A histidine stood at the centre of this site, in a loop with an isoleucine and a tryptophan close by. Its ring can both hydrogen-bond and pack, so it offered a binder two kinds of contact. The loop belonged to our target, a PemK/MazF family toxin from a type II toxin-antitoxin system of an Armatimonadota bacterium.

The target sequence: MRRDRSVQPPDIGEVWWVDVPYSSEQGSKKRPVVVVSIPDYFRCRKDVIVLEISSAVEKANCDTDYILHDWRDAGLEKPSFVKCNPITVFYGELQTYIGRLSDDDLNEVRNRLRKALGFE

We started from this 90-residue minibinder: MSLREVYDEFVRNFMKMVKSVREAIREHGLSVEDFEDDLEELAEEAFEKYMELREKYGDDPEKFRKKAKPALEKLEGNMKKKIRKRAREQ

Here is the predicted structure of the unmutated complex.
Amino acid sequence: MRRDRSVQPPDIGEVWWVDVPYSSEQGSKKRPVVVVSIPDYFRCRKDVIVLEISSAVEKANCDTDYILHDWRDAGLEKPSFVKCNPITVFYGELQTYIGRLSDDDLNEVRNRLRKALGFE
Amino acid sequence: MSLREVYDEFVRNFMKMVKSVREAIREHGLSVEDFEDDLEELAEEAFEKYMELREKYGDDPEKFRKKAKPALEKLEGNMKKKIRKRAREQ
Repeated sequence: MRRDRSVQPPDIGEVWWVDVPYSSEQGSKKRPVVVVSIPDYFRCRKDVIVLEISSAVEKANCDTDYILHDWRDAGLEKPSFVKCNPITVFYGELQTYIGRLSDDDLNEVRNRLRKALGFE
Repeated sequence: MSLREVYDEFVRNFMKMVKSVREAIREHGLSVEDFEDDLEELAEEAFEKYMELREKYGDDPEKFRKKAKPALEKLEGNMKKKIRKRAREQ
């Protein structure tokens, strides 16, 4: 399913491909991310806050890492985990809409993000 | 036990297995970095088994549970045999 970026701001739970300019292994590389900011944040700052997604599930060693249960339904090709490492990206750098996390996976991601940020 | 709970258990057991394998590598004086491809393969095999069991026993959490843990234990054992073999070659 394709999504027109000019019509609606990205919303919580959406999964997108983004070019990550600071990749240590390569110059420019697409990475899947999940949006965790609300539309009003975008309206104010013209940025989105995202968490990186990685298919290297064997490296999900942190208590705040979360291996997705429904990665296929979210549009991901491989088992994947979410790093709770919020980064800010300019909205124009969101390249391709992949899908959306299931409600259960999103809830777990948000719980892990809360823990990573020190909220009780 | 719900289906969600047995899937969460599988993930916890998978991460325990990966940790155990990494510890075994280090206990033999080997570098975890030399096993990166092997660890990726282990993860792929584990989640291939997960998808097989989810497809076959998705309506039967107890059967899923009974099949999942031995499957992970077998993968762990195979990996530890590989580690011991590589340690003897060093």

Every structure and every effect on binding here was computed, and none was measured.

The binder met the target with two helices. On the first, Arg4, Tyr7 and Asp8 gathered around that histidine, the target's His69, while Val11, Phe14, Met15, Val18 and Arg22 ran along the target's Ile67, Val57, Ala60 and Glu58. On the second, Phe47, Tyr50 and Met51 rested against the target's Trp71, and Arg54 paired with its Asp70. Each new design was made from the best so far, the working design, and compared with it.

The first design carried Y7V, R22N and E40Y, and its predicted binding was about unchanged. Valine still packed on the target's His69, the shorter Asn22 lost arginine's hydrogen bond to the backbone of the target's Glu58, and Tyr40 only grazed the surface. That bond was either dispensable here or compensated for, and we stayed with the starting design.

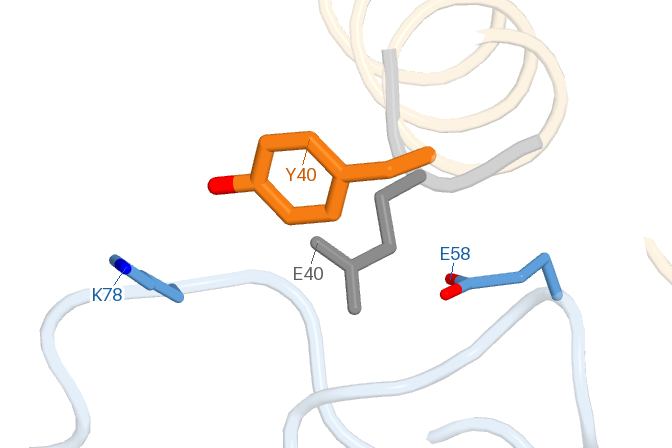
E40Y near the target's Glu58 and Lys78, with the old side chain in gray, the new one in orange and target residues in blue. The close-ups each come from a single predicted structure, whose polar contacts are dashed; some don't hold up in repeat predictions, and the text doesn't count them.

With E36R, L39V and Y50T, the binder was predicted to bind worse. All three lay on the second helix. Arg36 lost a faint contact with the target's Lys59, and Val39 settled against its Glu58. The small Thr50 hardly reached the target's Trp71, where tyrosine had packed, a plausible cost that could not be separated from the others.

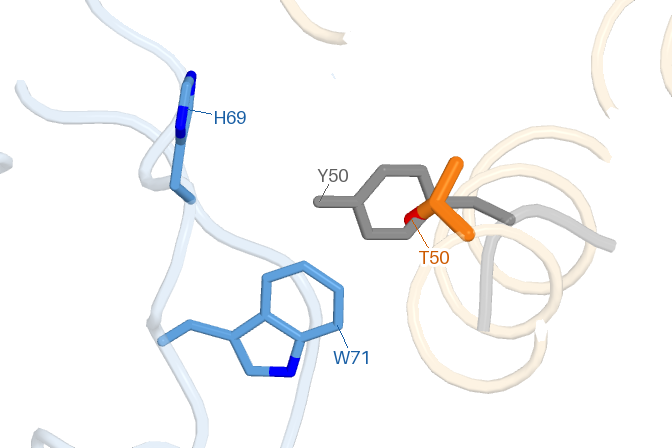
Y50T beside the target's His69 and Trp71.

The combination of F14H, V18Y and A43V was expected to be a far weaker binder. No reliable complex emerged, so we had only the old contacts to go on. The binder's Phe14 had covered the target's Val57, Glu58 and Ile67, with Val18 and Ala43 also against Glu58. A more polar ring and two larger neighbours may have spoiled a close fit.

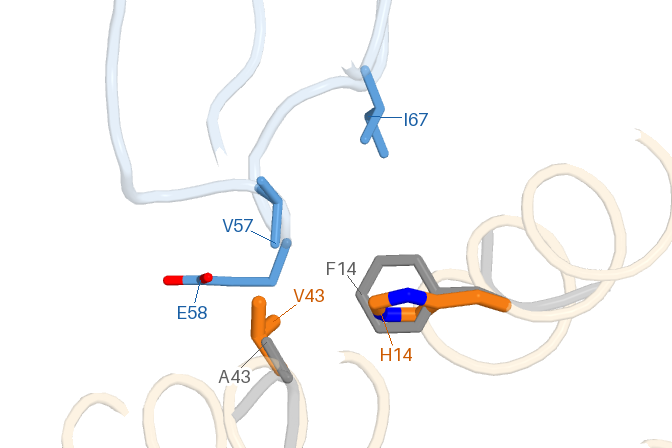
F14H and A43V, overlaid on the working design's pose, with the target's Val57, Glu58 and Ile67.

Then came Y50F alone, and the predicted effect was positive. Phenylalanine packed on the target's Trp71 as tyrosine had, so the contacts did not explain the gain. Perhaps the hydroxyl had been partly shielded from water without a good partner. This became the working design.

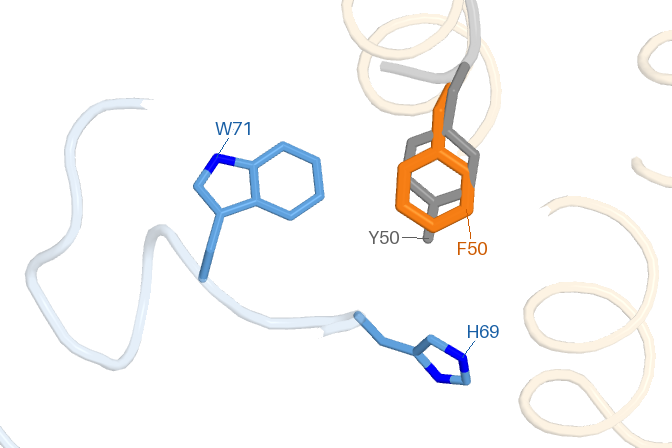
Y50F next to the target's His69 and Trp71.

For R4I, F14L, E44Q and R54E together, the predicted effect was strongly negative, and the binder had no dependable placement. Arg4 had only brushed the target, and Glu44 had no lasting contact. The likelier culprits were the loss of the ring at 14 and the charge reversal at 54, which put an acid where arginine had paired with the target's Asp70.

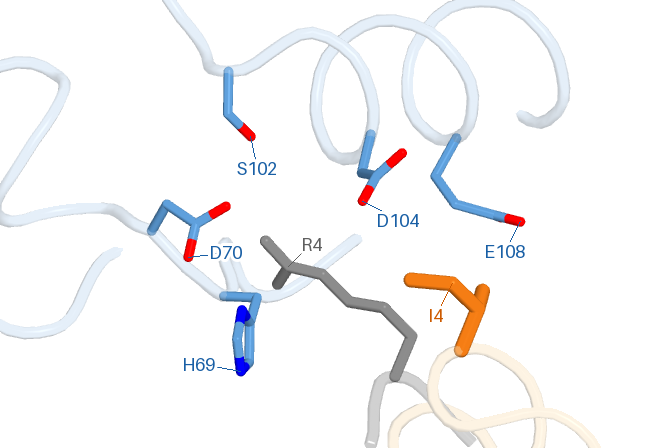
R4I with the target's His69, Asp70 and Asp104.

A design with F14L, E36Q, E40Q and M51F was predicted to bind much worse, again without a trustworthy complex. The binder's two glutamates had been marginal, whereas Phe14 covered the hydrophobic patch and Met51 lay on the target's Trp71 and Arg72. Either leucine filled its space poorly or a rigid ring misfitted at 51, or possibly both.

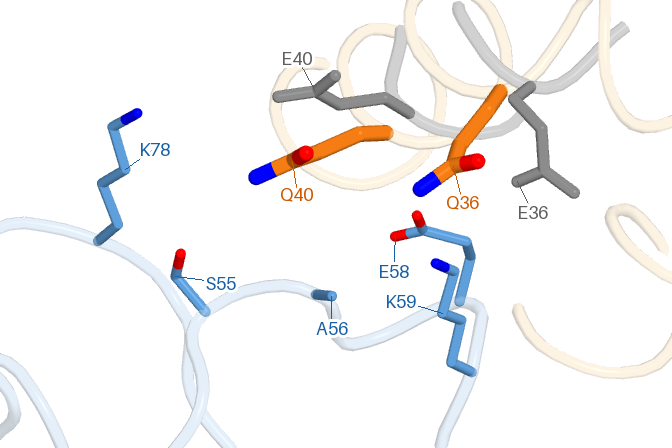
E40Q and E36Q near the target's Glu58, Lys59 and Lys78.

V18M, M51E and E55K gave a design expected to be a weaker binder. Met18 packed on the target's Glu58, Glu51 exchanged methionine's packing for a salt bridge with its Arg72, and Lys55 made no steady contact. Elsewhere, the binder's Arg4 and Tyr7 gained contacts, but Asp8 let go of the target's His69 and Met15 left its Ala60 and Asn61. Those losses may have outweighed the gains.

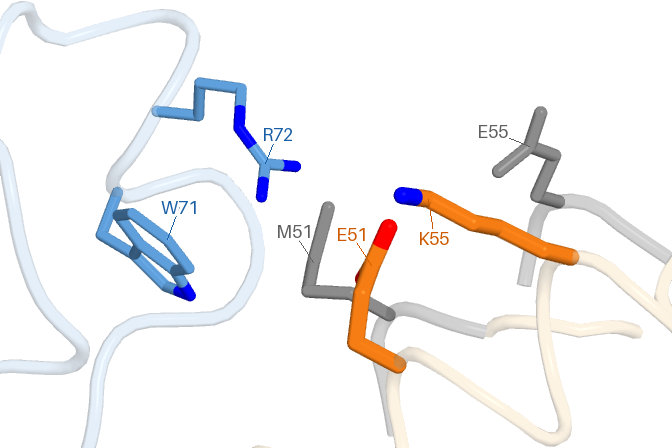
M51E and E55K with the target's Trp71 and Arg72.

On its own, L3E had a negative predicted effect. Leucine, near the start of the first helix, had no regular partner, while glutamate hydrogen-bonded to the target's His69 and packed on it. However, the binder's Asp8 and Arg54 lost their bonds to that histidine, and Arg54 its salt bridge to the target's Asp70. Even with gains at the binder's Tyr7 and Glu44, the new bond apparently displaced more than it supplied.

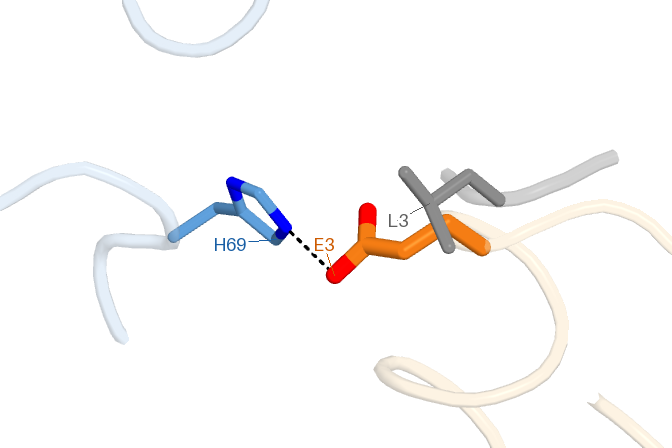
L3E beside the target's His69.

We next saw D8L, E40R and F50L, which left predicted binding roughly level. Leu8 could not keep aspartate's hydrogen bond to the target's His69, Leu50 lost touch with its Trp71, and the binder's Arg54 parted from Asp70. In return, the binder's Arg40 and Arg4 formed salt bridges with the target's Glu58 and Asp105. The trade seemed even, and the working design stayed.

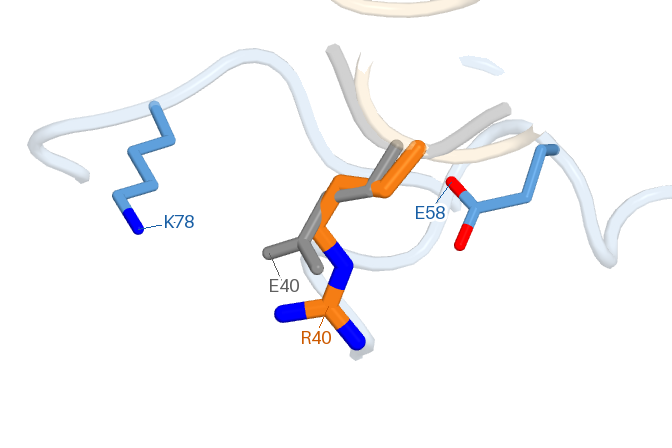
E40R with the target's Glu58 and Lys78.

The design bearing R4K, V18F, L39P and R54V was expected to be a much weaker binder, and it found no convincing pose. Three of these positions had only skimmed the target. But proline inside a helix tends to break it, and valine could not reproduce Arg54's bonds to the target's His69 and Asp70, so both were suspects.

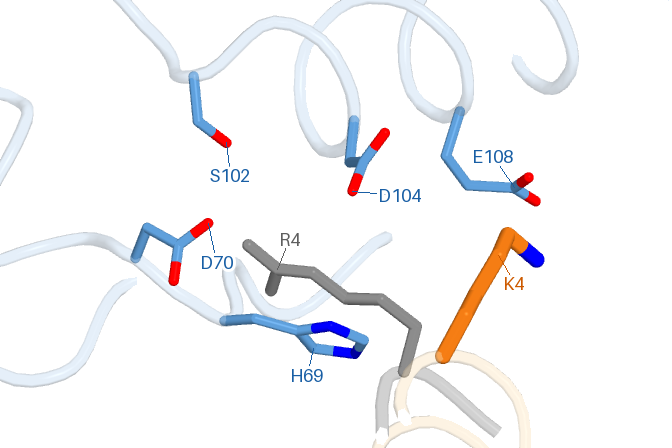
R4K, superimposed on the working design's pose, near the target's His69, Asp70 and Asp104.

Y7Q, V18K, F47Y and M51N together had a large negative predicted effect, leaving the complex uncertain. Each made a packing position more polar. The binder's Phe47 had sat among the target's Val57, Ile67, Trp71 and Pro79, where even an added hydroxyl might be costly, though it was never tested alone.

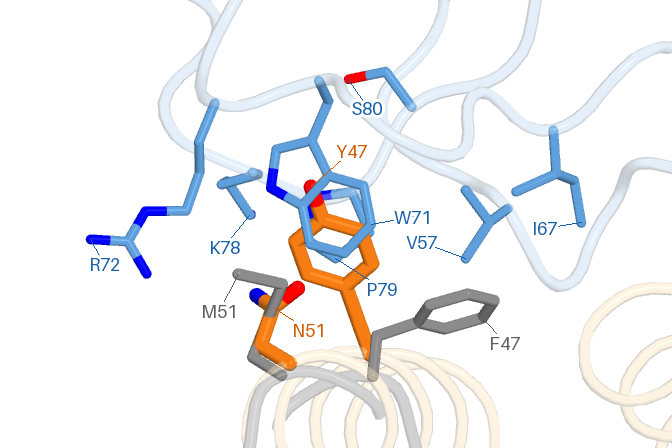
F47Y and M51N, overlaid on the working design's pose, with the target's Val57, Ile67, Trp71, Arg72 and Pro79.

With L39H, E44L and M51F, the design was predicted to bind far worse and could not be placed reliably. Of the residues replaced, only Met51 had packed firmly, on the target's Trp71 and Arg72. That cast suspicion on the phenylalanine, although the other two substitutions could have disturbed the binder's own fold.

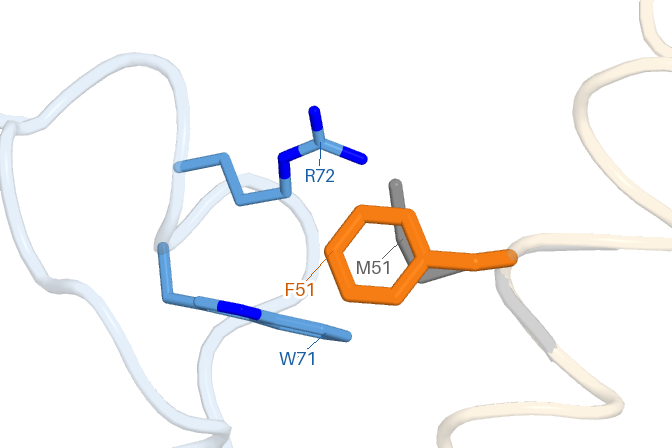
M51F, superimposed on the working design's pose, beside the target's Trp71 and Arg72.

The single substitution Y7F was neutral in its predicted effect. Both rings packed on the target's His69, suggesting that the hydroxyl contributed little. We kept the working design as it was.

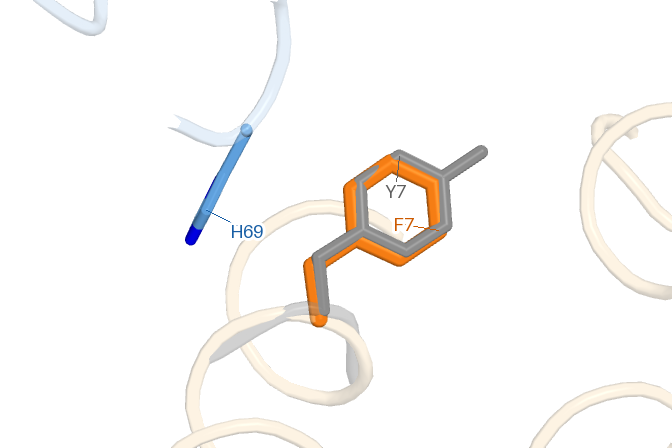
Y7F against the target's His69.

M15F, R22N and L39R made a design expected to be far weaker, with no credible binding pose. The flexible Met15 had fitted against the target's Ala60, Asn61 and Ile67, where a ring might be awkward. R22N had appeared earlier without a net penalty, which pointed tentatively to the binder's positions 15 or 39.

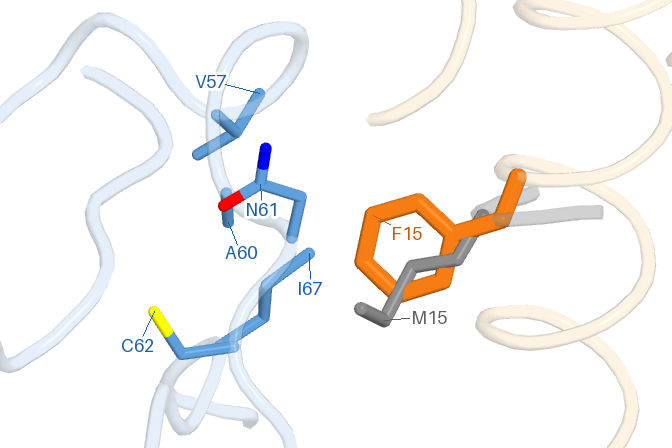
M15F among the target's Ala60, Asn61 and Ile67.

For Y7F, M15L and M51F, the predicted effect was negative. Phe7 added contact with the target's Leu68, but Leu15 kept only Ala60, and Phe51 held Trp71 while losing Arg72. The binder's Asp8 and Arg54 also lost their bonds to the target's loop, though Arg4 gained one to Asp105. Since Y7F alone had been neutral, the methionine replacements were the likelier cause.

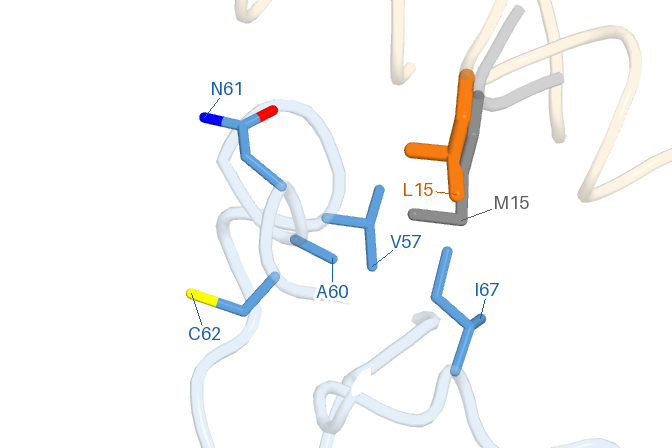
M15L with the target's Ala60, Asn61 and Ile67.

A design combining L3E, Y7F, V18M and F35L was predicted to bind better. Glu3 hydrogen-bonded to the target's His69 as the binder's Asp8 and Arg54 released it. Phe7 spread across the target's Leu68, His69 and Trp71, Met18 packed on its Glu58, and Leu35 stayed off the interface. The binder's Arg4 also paired with the target's Asp105. Alone, L3E had been unfavorable and Y7F neutral, so the gain presumably came from the other two or from the combination. All four were carried into the new working design.

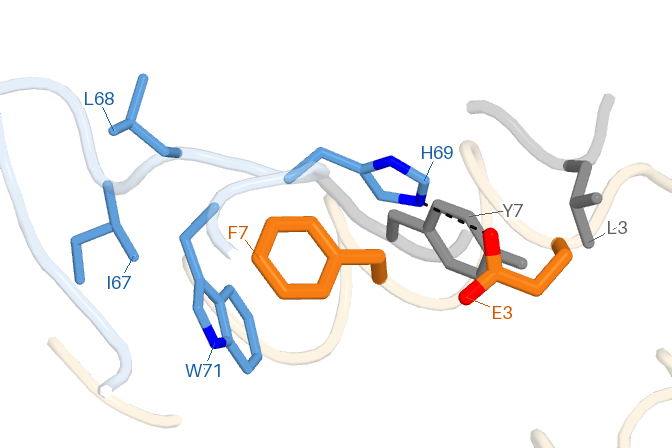
Y7F and L3E with the target's Ile67, Leu68, His69 and Trp71.

Adding D8E made no appreciable difference to predicted binding. The binder's Asp8 by now had no steady partner, and the longer glutamate merely approached a like charge, the target's Glu108. The substitution was not kept.

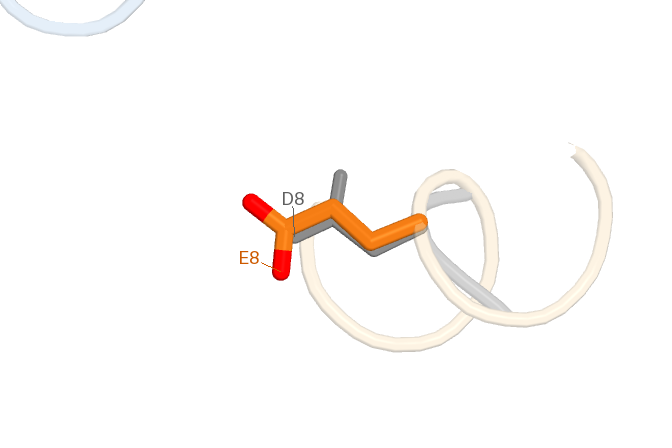
D8E, with no target residue close enough to be drawn.

With D8E, V11A and M51E together, we had a design expected to be a stronger binder. Glu8 again lay near the target's Glu108, while Glu51 traded packing on its Trp71 for a salt bridge with Arg72. Ala11 still touched the target's Ile67, and the binder's Phe7 and Met15 now packed there too, with Met15 also regaining Ala60. The smaller residue may have let the helix settle closer. Met15 had lost contacts in the earlier, weaker design with M51E, which might explain the contrast, but neither V11A nor M51E was isolated. This became the working design.

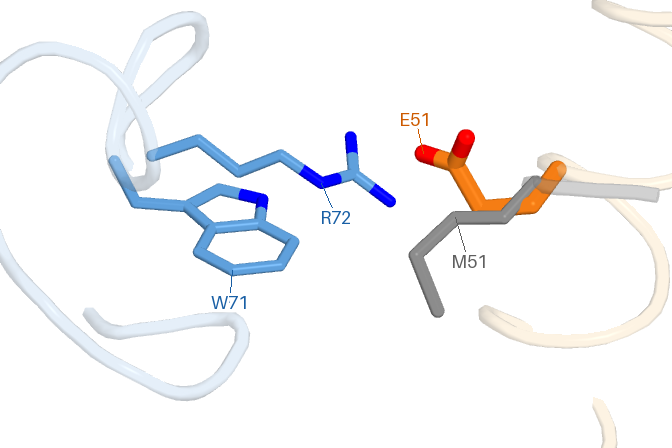
M51E beside the target's Trp71 and Arg72.

That design was the best overall, with a confidently modelled interface, and it was predicted to bind far better than the start. It carried L3E, Y7F, D8E, V11A, V18M, F35L, Y50F and M51E.

The final sequence: MSEREVFEEFARNFMKMMKSVREAIREHGLSVEDLEDDLEELAEEAFEKFEELREKYGDDPEKFRKKAKPALEKLEGNMKKKIRKRAREQ

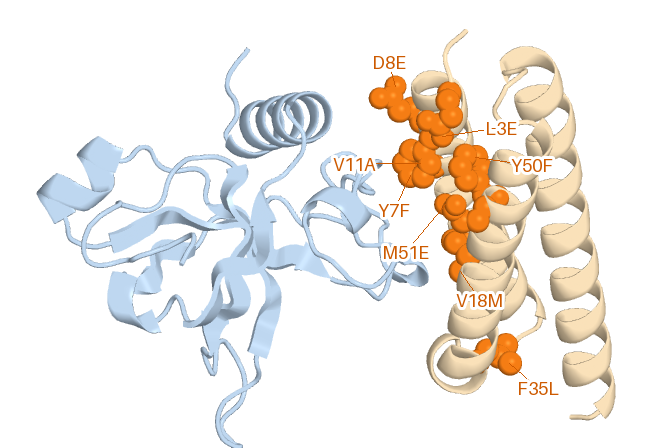
The whole final complex, with the target in pale blue, the binder in pale orange and side chains that differ from the start as orange spheres.

So what did this target want? The predictions favored a hydrophobic centre over its Val57 and Ile67, supplied by the binder's Phe14 and Phe47, with a flexible Met15 and a small Ala11 alongside. Phe7 lay along the target's Ile67, Leu68 and His69, and Met18 and Ala43 packed on its Glu58. At the binder's position 50, phenylalanine beat tyrosine in the only lone substitution predicted to help, although it made no steady target contact in the final complex.

Around that centre, the predictions favored matching polar partners. The binder's Glu3 bonded to the target's His69, though it was favorable only alongside other substitutions. Arg4 met the target's Asp70 and Asp105, Arg22 its Glu58 backbone and Asn61, and Glu51 its Arg72. A few like-charge neighbours, at the binder's positions 8, 40 and 54, were tolerated.

The predictions argued against replacing the binder's Phe14, Met15, Phe47 or Arg54, and against phenylalanine at 51, a ring at 18 or proline within a helix. Those warnings all came from combined substitutions, so they remained inferences. Above all, a new hydrogen bond or salt bridge did not guarantee better predicted binding, and had to be weighed against the contacts it displaced.